# Designing a minibinder against Desac_0267

The target is the bacterial UPF0235 protein Desac_0267.

Target sequence: MEWLLPTRTGYFLRIHVVPGAASNQIMGPHGDRLKIRIAAAPEKGAANKELLNYLAKCLGLPKNRLHLKSGAQDRVKVVEVVGLAPEVQERLQALWPSVSS

Starting binder: QKKLSKEQKLFQFLIMIIYRIVQLNEKGKIKLSDKELDKIIEELYKIYRKAVKENKTHDEFKKEVKKFLKKKQ

Folding the sequences together gives this model.
């Protein structure tokens, strides 16, 4: 999976954000990125804040374990998740229908 | 959500290996700089991506990981 990269300190999530949505929703992998709809105005600051809040909630993690690493002014973003805990992958995978078992 | 795909199982094994290497380094059982560790993780991820692209089995992926790690030590 190209959207979740392990690092020495945790993970990078490669994300494509669709702002201005009616609700927050992880749409699943799209190319090399995770496509996420965000219920925030398209202004860069609003979508970034909502994205981090939404991901923290989805993962059951405190906000201080998520950091926007790149793409503050771009729909193509990288979010760092601190810690190599194995459950991060499982929690993210559970957020959209699996293709097959 | 209970079953993992083939790709997800390969990734789970990758994460387990990386986690173990990081823990051994933190305990001083192996001696890698941050730069060396970052490079090893990057190379292991490339092996994983290639294994997924080539539709390799878990055993084939394990063999490639072991081969890579022996070359580093």
């Amino acid at each position: 999976m190209e959207w979740l990269l392990p690092t020495r300190t945790g993970y990078f999530l490669r994300i494509h954000v669709v702002p201005g949505a009616a609700s927050n929703q992880i749409m699943g992998p799209h190319g090399d990125r995770l496509k996420i709809r965000i219920a925030a105005a398209p202004e860069k600051g609003a979508a970034n804040k909502e994205l981090l809040n939404y991901l923290a909630k989805c993962l059951g993690l405190p906000k201080n374990r998520l950091h926007l690493k790149s793409g503050a002014q771009d729909r193509v973003k990288v979010v760092e998740v601190v810690g190599l805990a194995p459950e991060v992958q499982e929690r993210l995978q559970a957020l959209w229908p699996s293709v097959s078992s | 959500q209970k079953k993992l795909s083939k790709e997800q199982k390969l990734f789970q094994f990758l994460i387990m290996i990386i986690y173990r290497i990081v823990q051994l380094n933190e305990k001083g059982k192996i001696k890698l700089s941050d730069k060396e560790l970052d490079k090893i993780i990057e190379e292991l991820y490339k092996i994983y991506r290639k294994a997924v692209k080539e539709n390799k089995t878990h055993d084939e992926f394990k063999k490639e990981v072991k081969k890579f790690l022996k070359k580093k030590q």

All structures and binding outcomes here are computer predictions, not measurements.

## The first helix and the target's N-terminal segment

Round 1 tries Q8L/F11S/D34W. For this variant, predicted binding deteriorates sharply relative to the parent, meaning the best design so far. In the parent, binder Phe11 rests against target Met1, Leu4, Pro6 and Gln89, binder Gln8 hydrogen-bonds to target Gln93, and binder Asp34 forms a salt bridge with target Arg8. The variant cannot be placed reliably. Losing the aromatic ring, the amide or the charge could each matter, and the starting design stays.

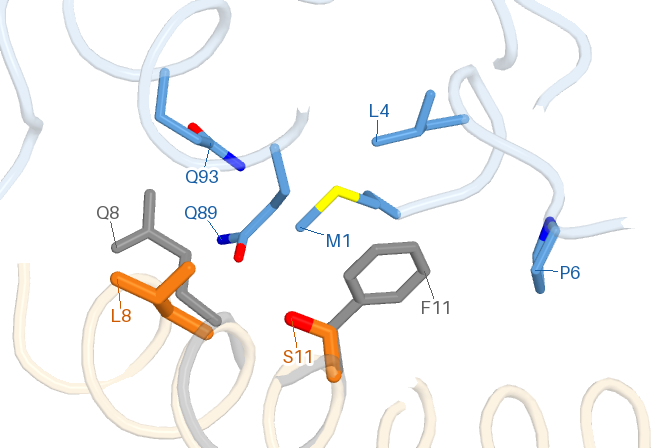
F11S and Q8L laid onto the parent's pose near target Met1, Leu4, Pro6 and Gln93, with old side chains gray, new ones orange and target residues blue. Each close-up shows one of several predicted models, with close polar atoms joined by dashes; the text follows the consensus of the predictions, so the two can differ.

In round 2, F11P/L14Y/Y19F presumably leaves the binder on par with the parent in modelled binding, and it is not kept. The pose shifts, and binder Pro11 reaches only target Met1. However, binder Tyr14 now lies against target Pro6, and binder Phe19 extends from target Leu84 to Ala85 and Pro86. These aromatic contacts may compensate for the missing ring at position 11.

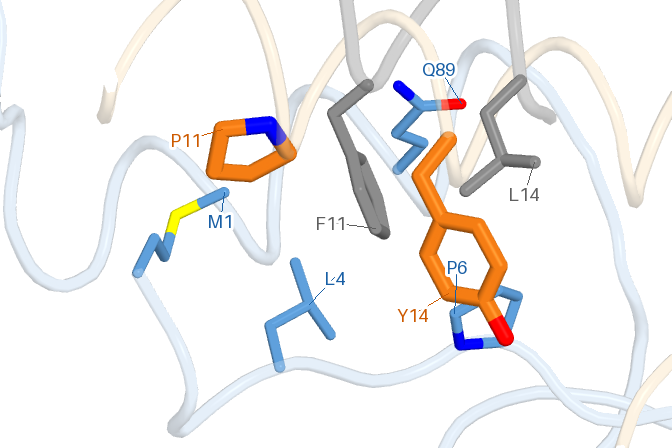
F11P and L14Y beside target Met1, Leu4, Pro6 and Gln89.

In round 3, F11H/D34E yields a binder predicted to grip the target less firmly than the parent. Binder His11 gains a hydrogen bond to the backbone of target Leu4 but loses target Pro6 and Gln89, and binder Ile18 leaves target Leu84. Binder Glu34 preserves the salt bridge. Reduced nonpolar packing is a plausible cause, although neither replacement is tested alone.

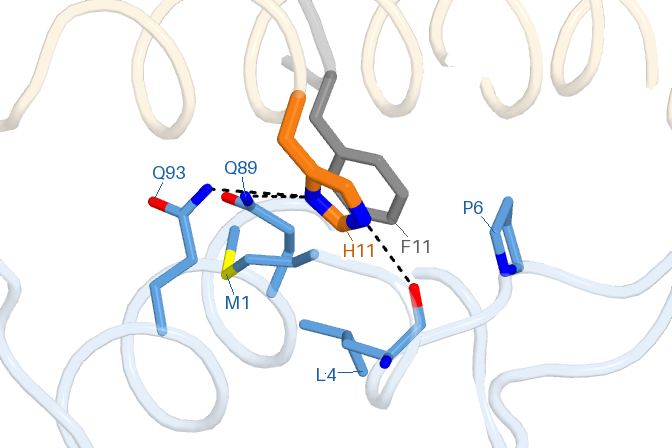
F11H with target Met1, Leu4, Pro6, Gln89 and Gln93.

## Around target Gln89, Pro6 and the C-terminal tail

Round 4 introduces Q12R/I15S, and computed binding is better than the parent's. Binder position 12 trades a hydrogen bond with target Glu90 for packing against target Gln89. Binder Ser15 also meets Gln89, whereas the isoleucine lay against target Pro6 and Tyr11. Meanwhile, binder Phe11 adds contacts with target Tyr11 and Gln93. A smaller residue at 15 may let the helix settle more favorably, but the gain belongs to the pair, and both are carried forward.

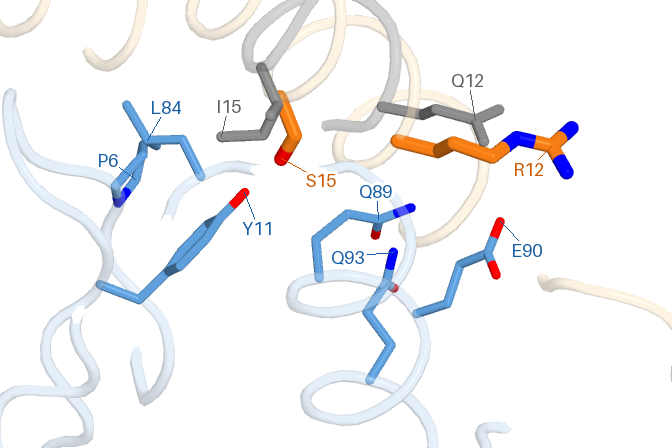
I15S and Q12R among target Pro6, Tyr11, Gln89 and Glu90.

My read on round 5, K9R/I41V/K72L: probably a gain in predicted affinity. Binder Val41 touches target Pro6 as well as Thr7 and Arg8, where the parent's larger isoleucine reaches only the latter two. Binder positions 9 and 72 have no lasting contact before or after.

Elsewhere, binder Lys2 gains hydrogen bonds to the target backbone at Gln93 and Trp96, and binder Leu4 settles against Trp96, while binder Gln8 lets go of target Gln93 and Ser98. Either the valine's fit or this rearrangement could help. The variant becomes the parent.

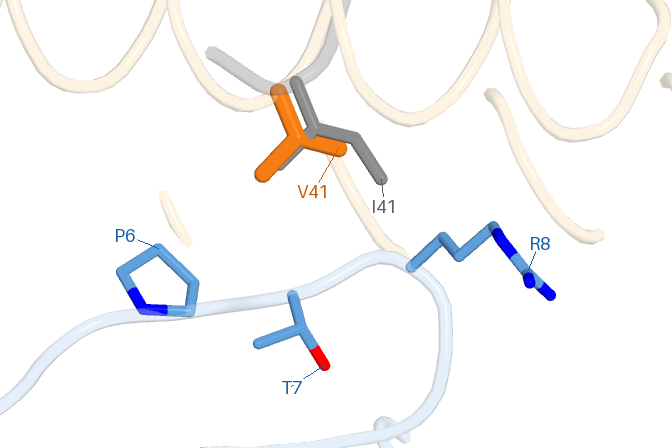
I41V next to target Pro6, Thr7 and Arg8.

Incorporating K3H/Q23K in round 6 is not expected to alter affinity much, so the parent stays. Binder position 3 only grazes the target's tail with either side chain, and position 23 has no stable partner. The new contacts of binder Lys2 and Leu4 disappear, while binder Ser5 bonds to target Ser98 and binder Gln8 returns to target Gln93. This end of the binder seems to have several comparable arrangements.

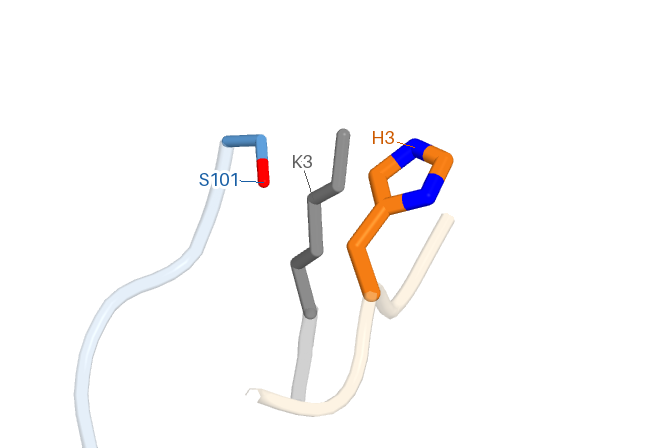
K3H with target Ser101.

## The edges of the interface

For the Y48F/R49K variant of round 7, modelled binding probably persists about unchanged. Binder Phe48 lacks the hydroxyl of tyrosine and loses the bond to the backbone of target Met1. Binder Lys49, though still positive, does not maintain arginine's salt bridge with target Glu2. Binder Tyr45 loses its bond to Met1 too, which suggests that these polar links contribute little overall.

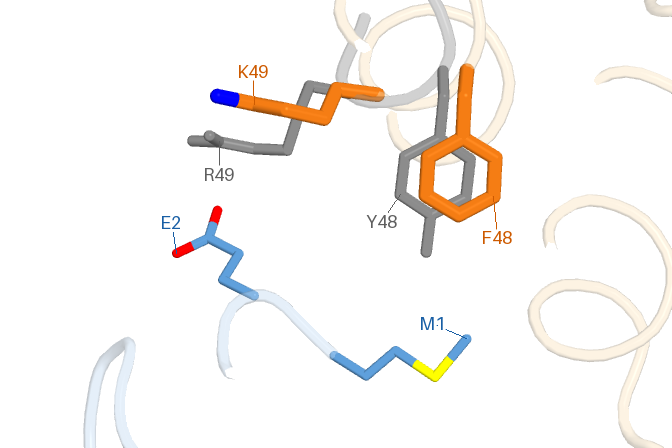
R49K and Y48F beside target Met1 and Glu2.

In terms of predicted binding, round 8's K2N/M16L/H58F is on par with the parent. Binder Asn2, shorter than lysine, loses the bonds to the target backbone at Gln93 and Trp96. Binder Leu16 picks up a nonpolar contact with target Pro86 that methionine lacks, and binder position 58 remains uninvolved. The gains and losses may cancel, or may all be small.

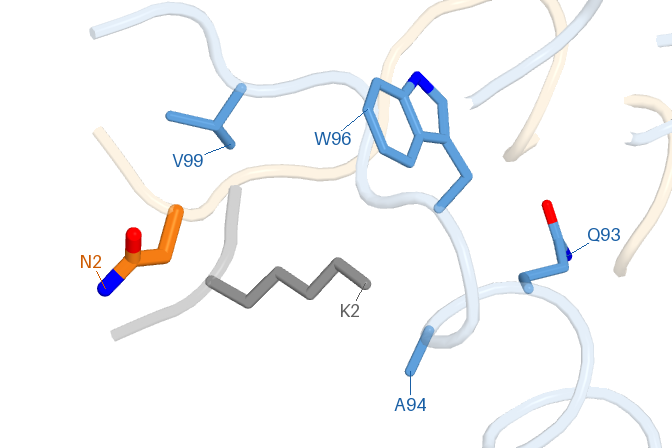
K2N near target Gln93, Ala94, Trp96 and Val99.

In round 9, K3H/K35E/H58F yields a binder expected to hold the target about as firmly as the parent. Binder His3 brushes target Val99 just as lysine does, and binder positions 35 and 58 form no persistent contacts. Even a charge reversal appears tolerable where the side chain has no partner on the target.

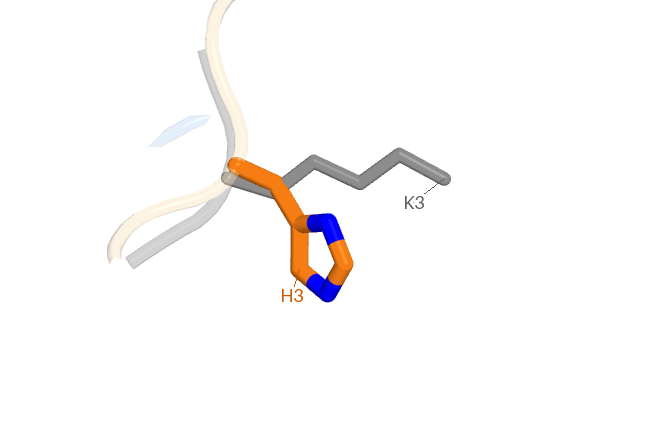
K3H, with no target residue near enough to draw.

## The first helix between target Met1 and Gln89

In round 10, computed binding after K3F/E7L/F11I is far worse than the parent's. Binder Glu7 lies against target Met1 and hydrogen-bonds to its backbone, a bond that leucine's side chain cannot make. Binder Ile11 keeps target Leu4 and Pro6 and adds Glu2, but loses the ring's reach to target Met1, Tyr11 and Trp96. A new backbone bond from binder Phe3 to target Ser98 apparently cannot offset these losses.

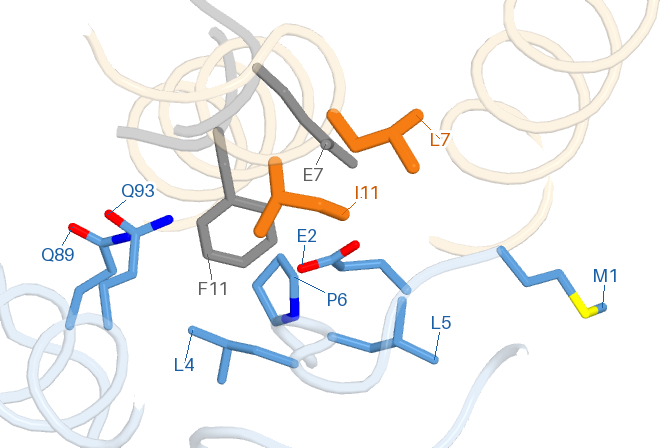
F11I and E7L with target Met1, Glu2, Leu4 and Pro6.

My read on K3R/F11D/L14I in round 11: probably a large loss in predicted affinity. No dependable pose emerges, so only the parent's contacts can guide us. Binder Lys3 and Leu14 hardly reach the target, whereas binder Phe11 sits among nonpolar and aromatic side chains. Burying a charged aspartate there should be costly, making it the likeliest of the three causes.

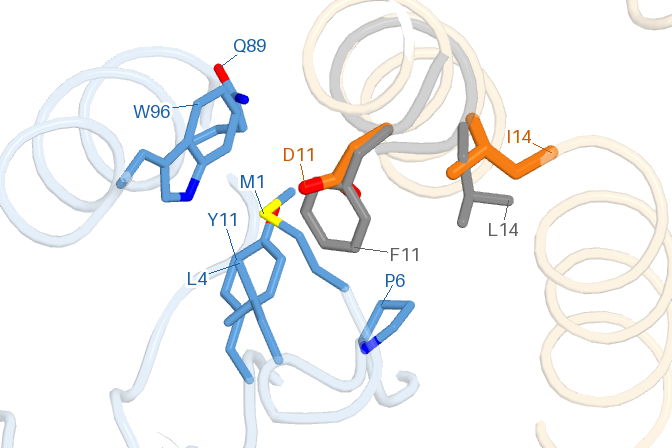
F11D and L14I laid onto the parent's pose, with target Met1, Leu4, Pro6, Tyr11 and Trp96.

Incorporating K3I/R12K in round 12 is predicted to leave affinity about the same. Binder Ile3 still only skims target Val99, and binder Lys12 leans on target Gln89 as arginine does. Lysine and arginine both offer a long aliphatic stem, which may be all this contact needs.

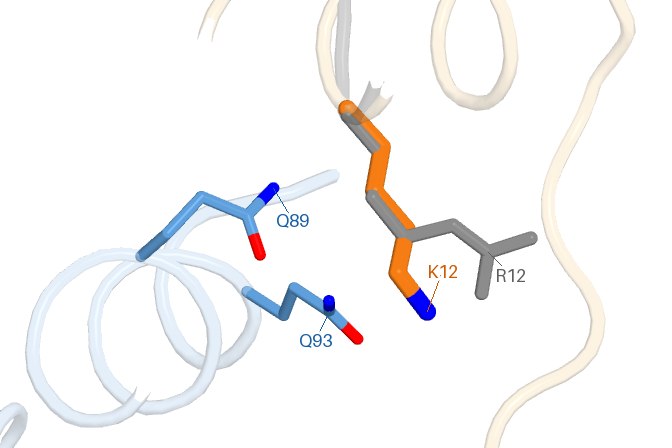
R12K beside target Gln89 and Gln93.

## Around the target's strand and Arg8 loop

For round 13's V22M/D34Y/Y45M variant, predicted binding deteriorates severely, and its placement is uncertain. In the parent, binder Tyr45 covers target Leu5 and Pro6 and bonds to the backbone of target Met1. Binder Val22 meets target Leu84, and binder Asp34 pairs with target Arg8. The replacements remove a ring, lengthen a compact side chain and erase a charge, so the loss cannot be assigned to one site.

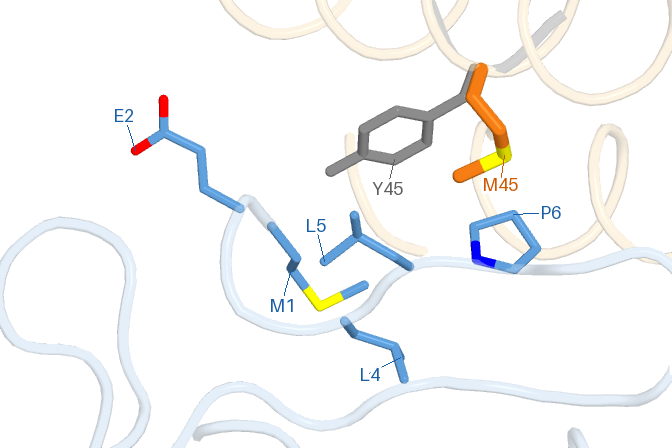
Y45M laid onto the parent's pose near target Met1, Leu5 and Pro6.

In round 14, K2Y/D34P/D38S presumably makes the binder inferior to the parent in modelled binding. Both salt bridges to target Arg8 vanish: binder Pro34 still touches the arginine, but binder Ser38 scarcely does. Binder Tyr2 also drops lysine's bonds to the target backbone. Since round 8 loses those bonds without a clear penalty, the missing aspartates are the more plausible explanation.

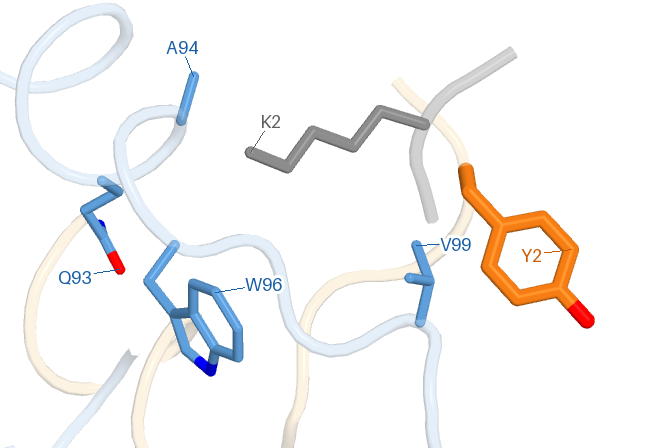
K2Y near target Gln93, Ala94, Trp96 and Val99.

In round 15, I18E/D34I yields a binder predicted to grip far less firmly than the parent, with no trustworthy pose. Binder Ile18 normally fits against target Pro6 and Leu84, a nonpolar patch poorly suited to glutamate. Isoleucine at binder position 34 creates the opposite mismatch, offering hydrocarbon to the charged target Arg8. Either or both could be responsible.

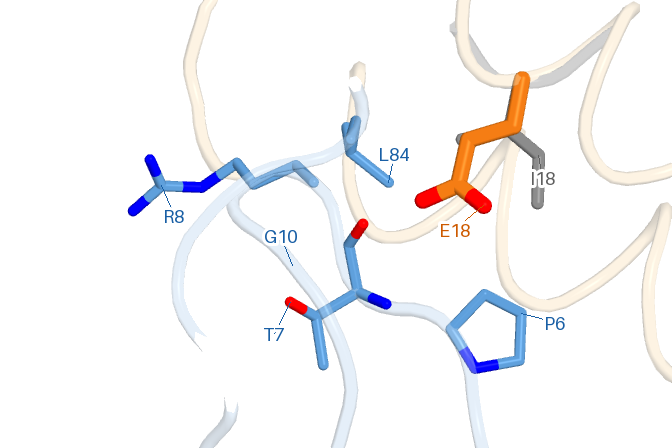
I18E laid onto the parent's pose among target Pro6, Thr7, Arg8 and Leu84.

## The binder's N-terminal end

In round 16, expected binding after Q1S/K2N/Q23K is on par with the parent's. Binder positions 1 and 23 have no regular partners either way. Binder Asn2 again gives up the bonds to target Gln93 and Trp96, and binder Gln8 loses one to the backbone of target Pro97. Such bonds may add little because water can satisfy the same groups.

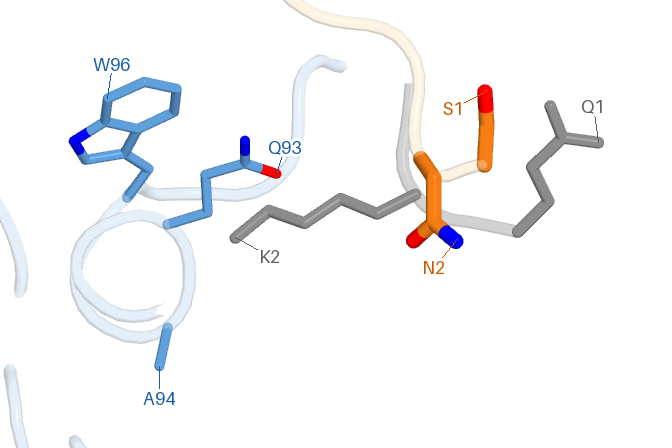
K2N and Q1S with target Gln93, Ala94 and Trp96.

My read on round 17, Q1D/K3H/L24A: probably no real difference in computed affinity. None of the new side chains engages the target consistently, and of the old ones only binder Lys3 grazes it. Binder Lys2 and Gln8 again lose their bonds to the target backbone, supporting the idea that these are dispensable.

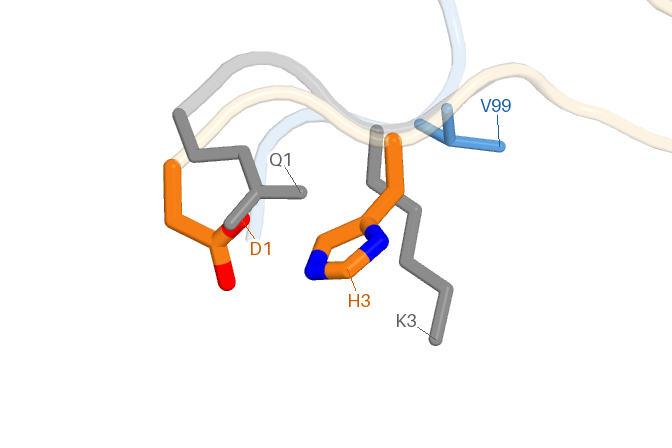
K3H and Q1D near target Val99.

Incorporating L4F/E7K/D34L in round 18 is predicted to reduce affinity greatly. Binder position 4 moves from target Trp96 to Gln93. Binder Lys7 reverses a charge and loses the bond to target Met1, while binder Leu34 touches target Arg8 without a salt bridge. Binder Arg12 gains a salt bridge with target Glu90, apparently too little to compensate. Removing two acids is a likely cause, though the bulkier Phe4 on the binder may contribute.

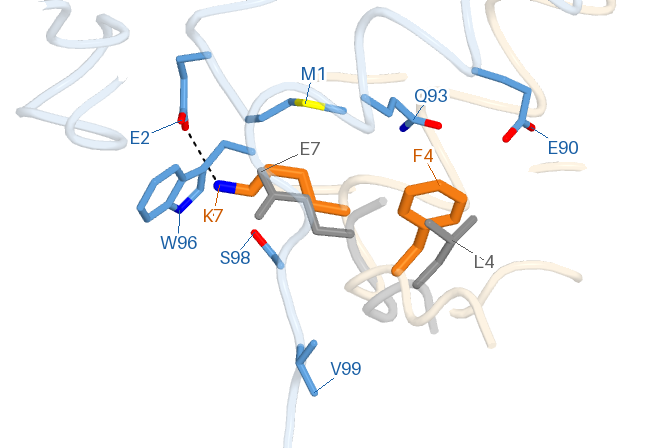
L4F and E7K with target Met1, Glu2, Gln93 and Trp96.

## The whole interface

The best design comes from round 5. It carries K9R/Q12R/I15S/I41V/K72L and is predicted to bind far better than the starting binder.

Final sequence: QKKLSKEQRLFRFLSMIIYRIVQLNEKGKIKLSDKELDKIVEELYKIYRKAVKENKTHDEFKKEVKKFLKKLQ

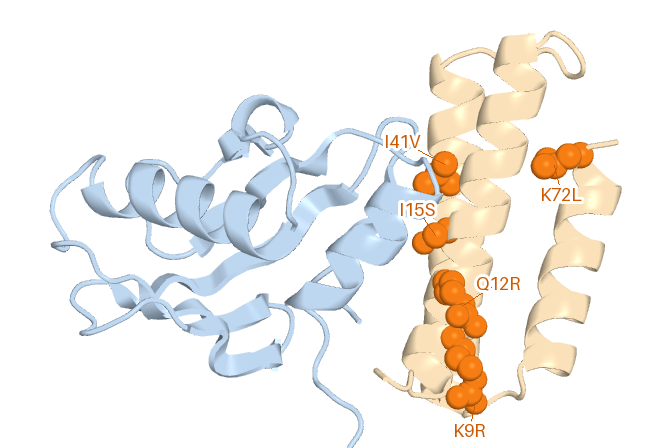
The final complex, with the target pale blue, the binder pale orange and side chains that differ from the start as orange spheres.

The predictions favor nonpolar coverage of target Met1, Leu4, Leu5, Pro6 and Leu84, supplied by binder Phe11, Ile18, Tyr19, Val22 and Tyr45. A broad aromatic ring suits binder position 11, whose only tolerated replacement comes with other aromatic contacts and a shifted pose. They also favor acids: binder Glu7 at target Met1, and binder Asp34 and Asp38 at target Arg8.

The predicted gains come with a long basic side chain at binder position 12, valine at 41 and serine at 15, which hydrogen-bonds to target Tyr11 in the final model. Binder positions 1 to 3, 48 and 49 appear more forgiving.

The predictions argue against polar or charged residues at binder positions 11 and 18, and against removing the acids at 7, 34 and 38. Because every round combines replacements, each of these single-position preferences remains an inference.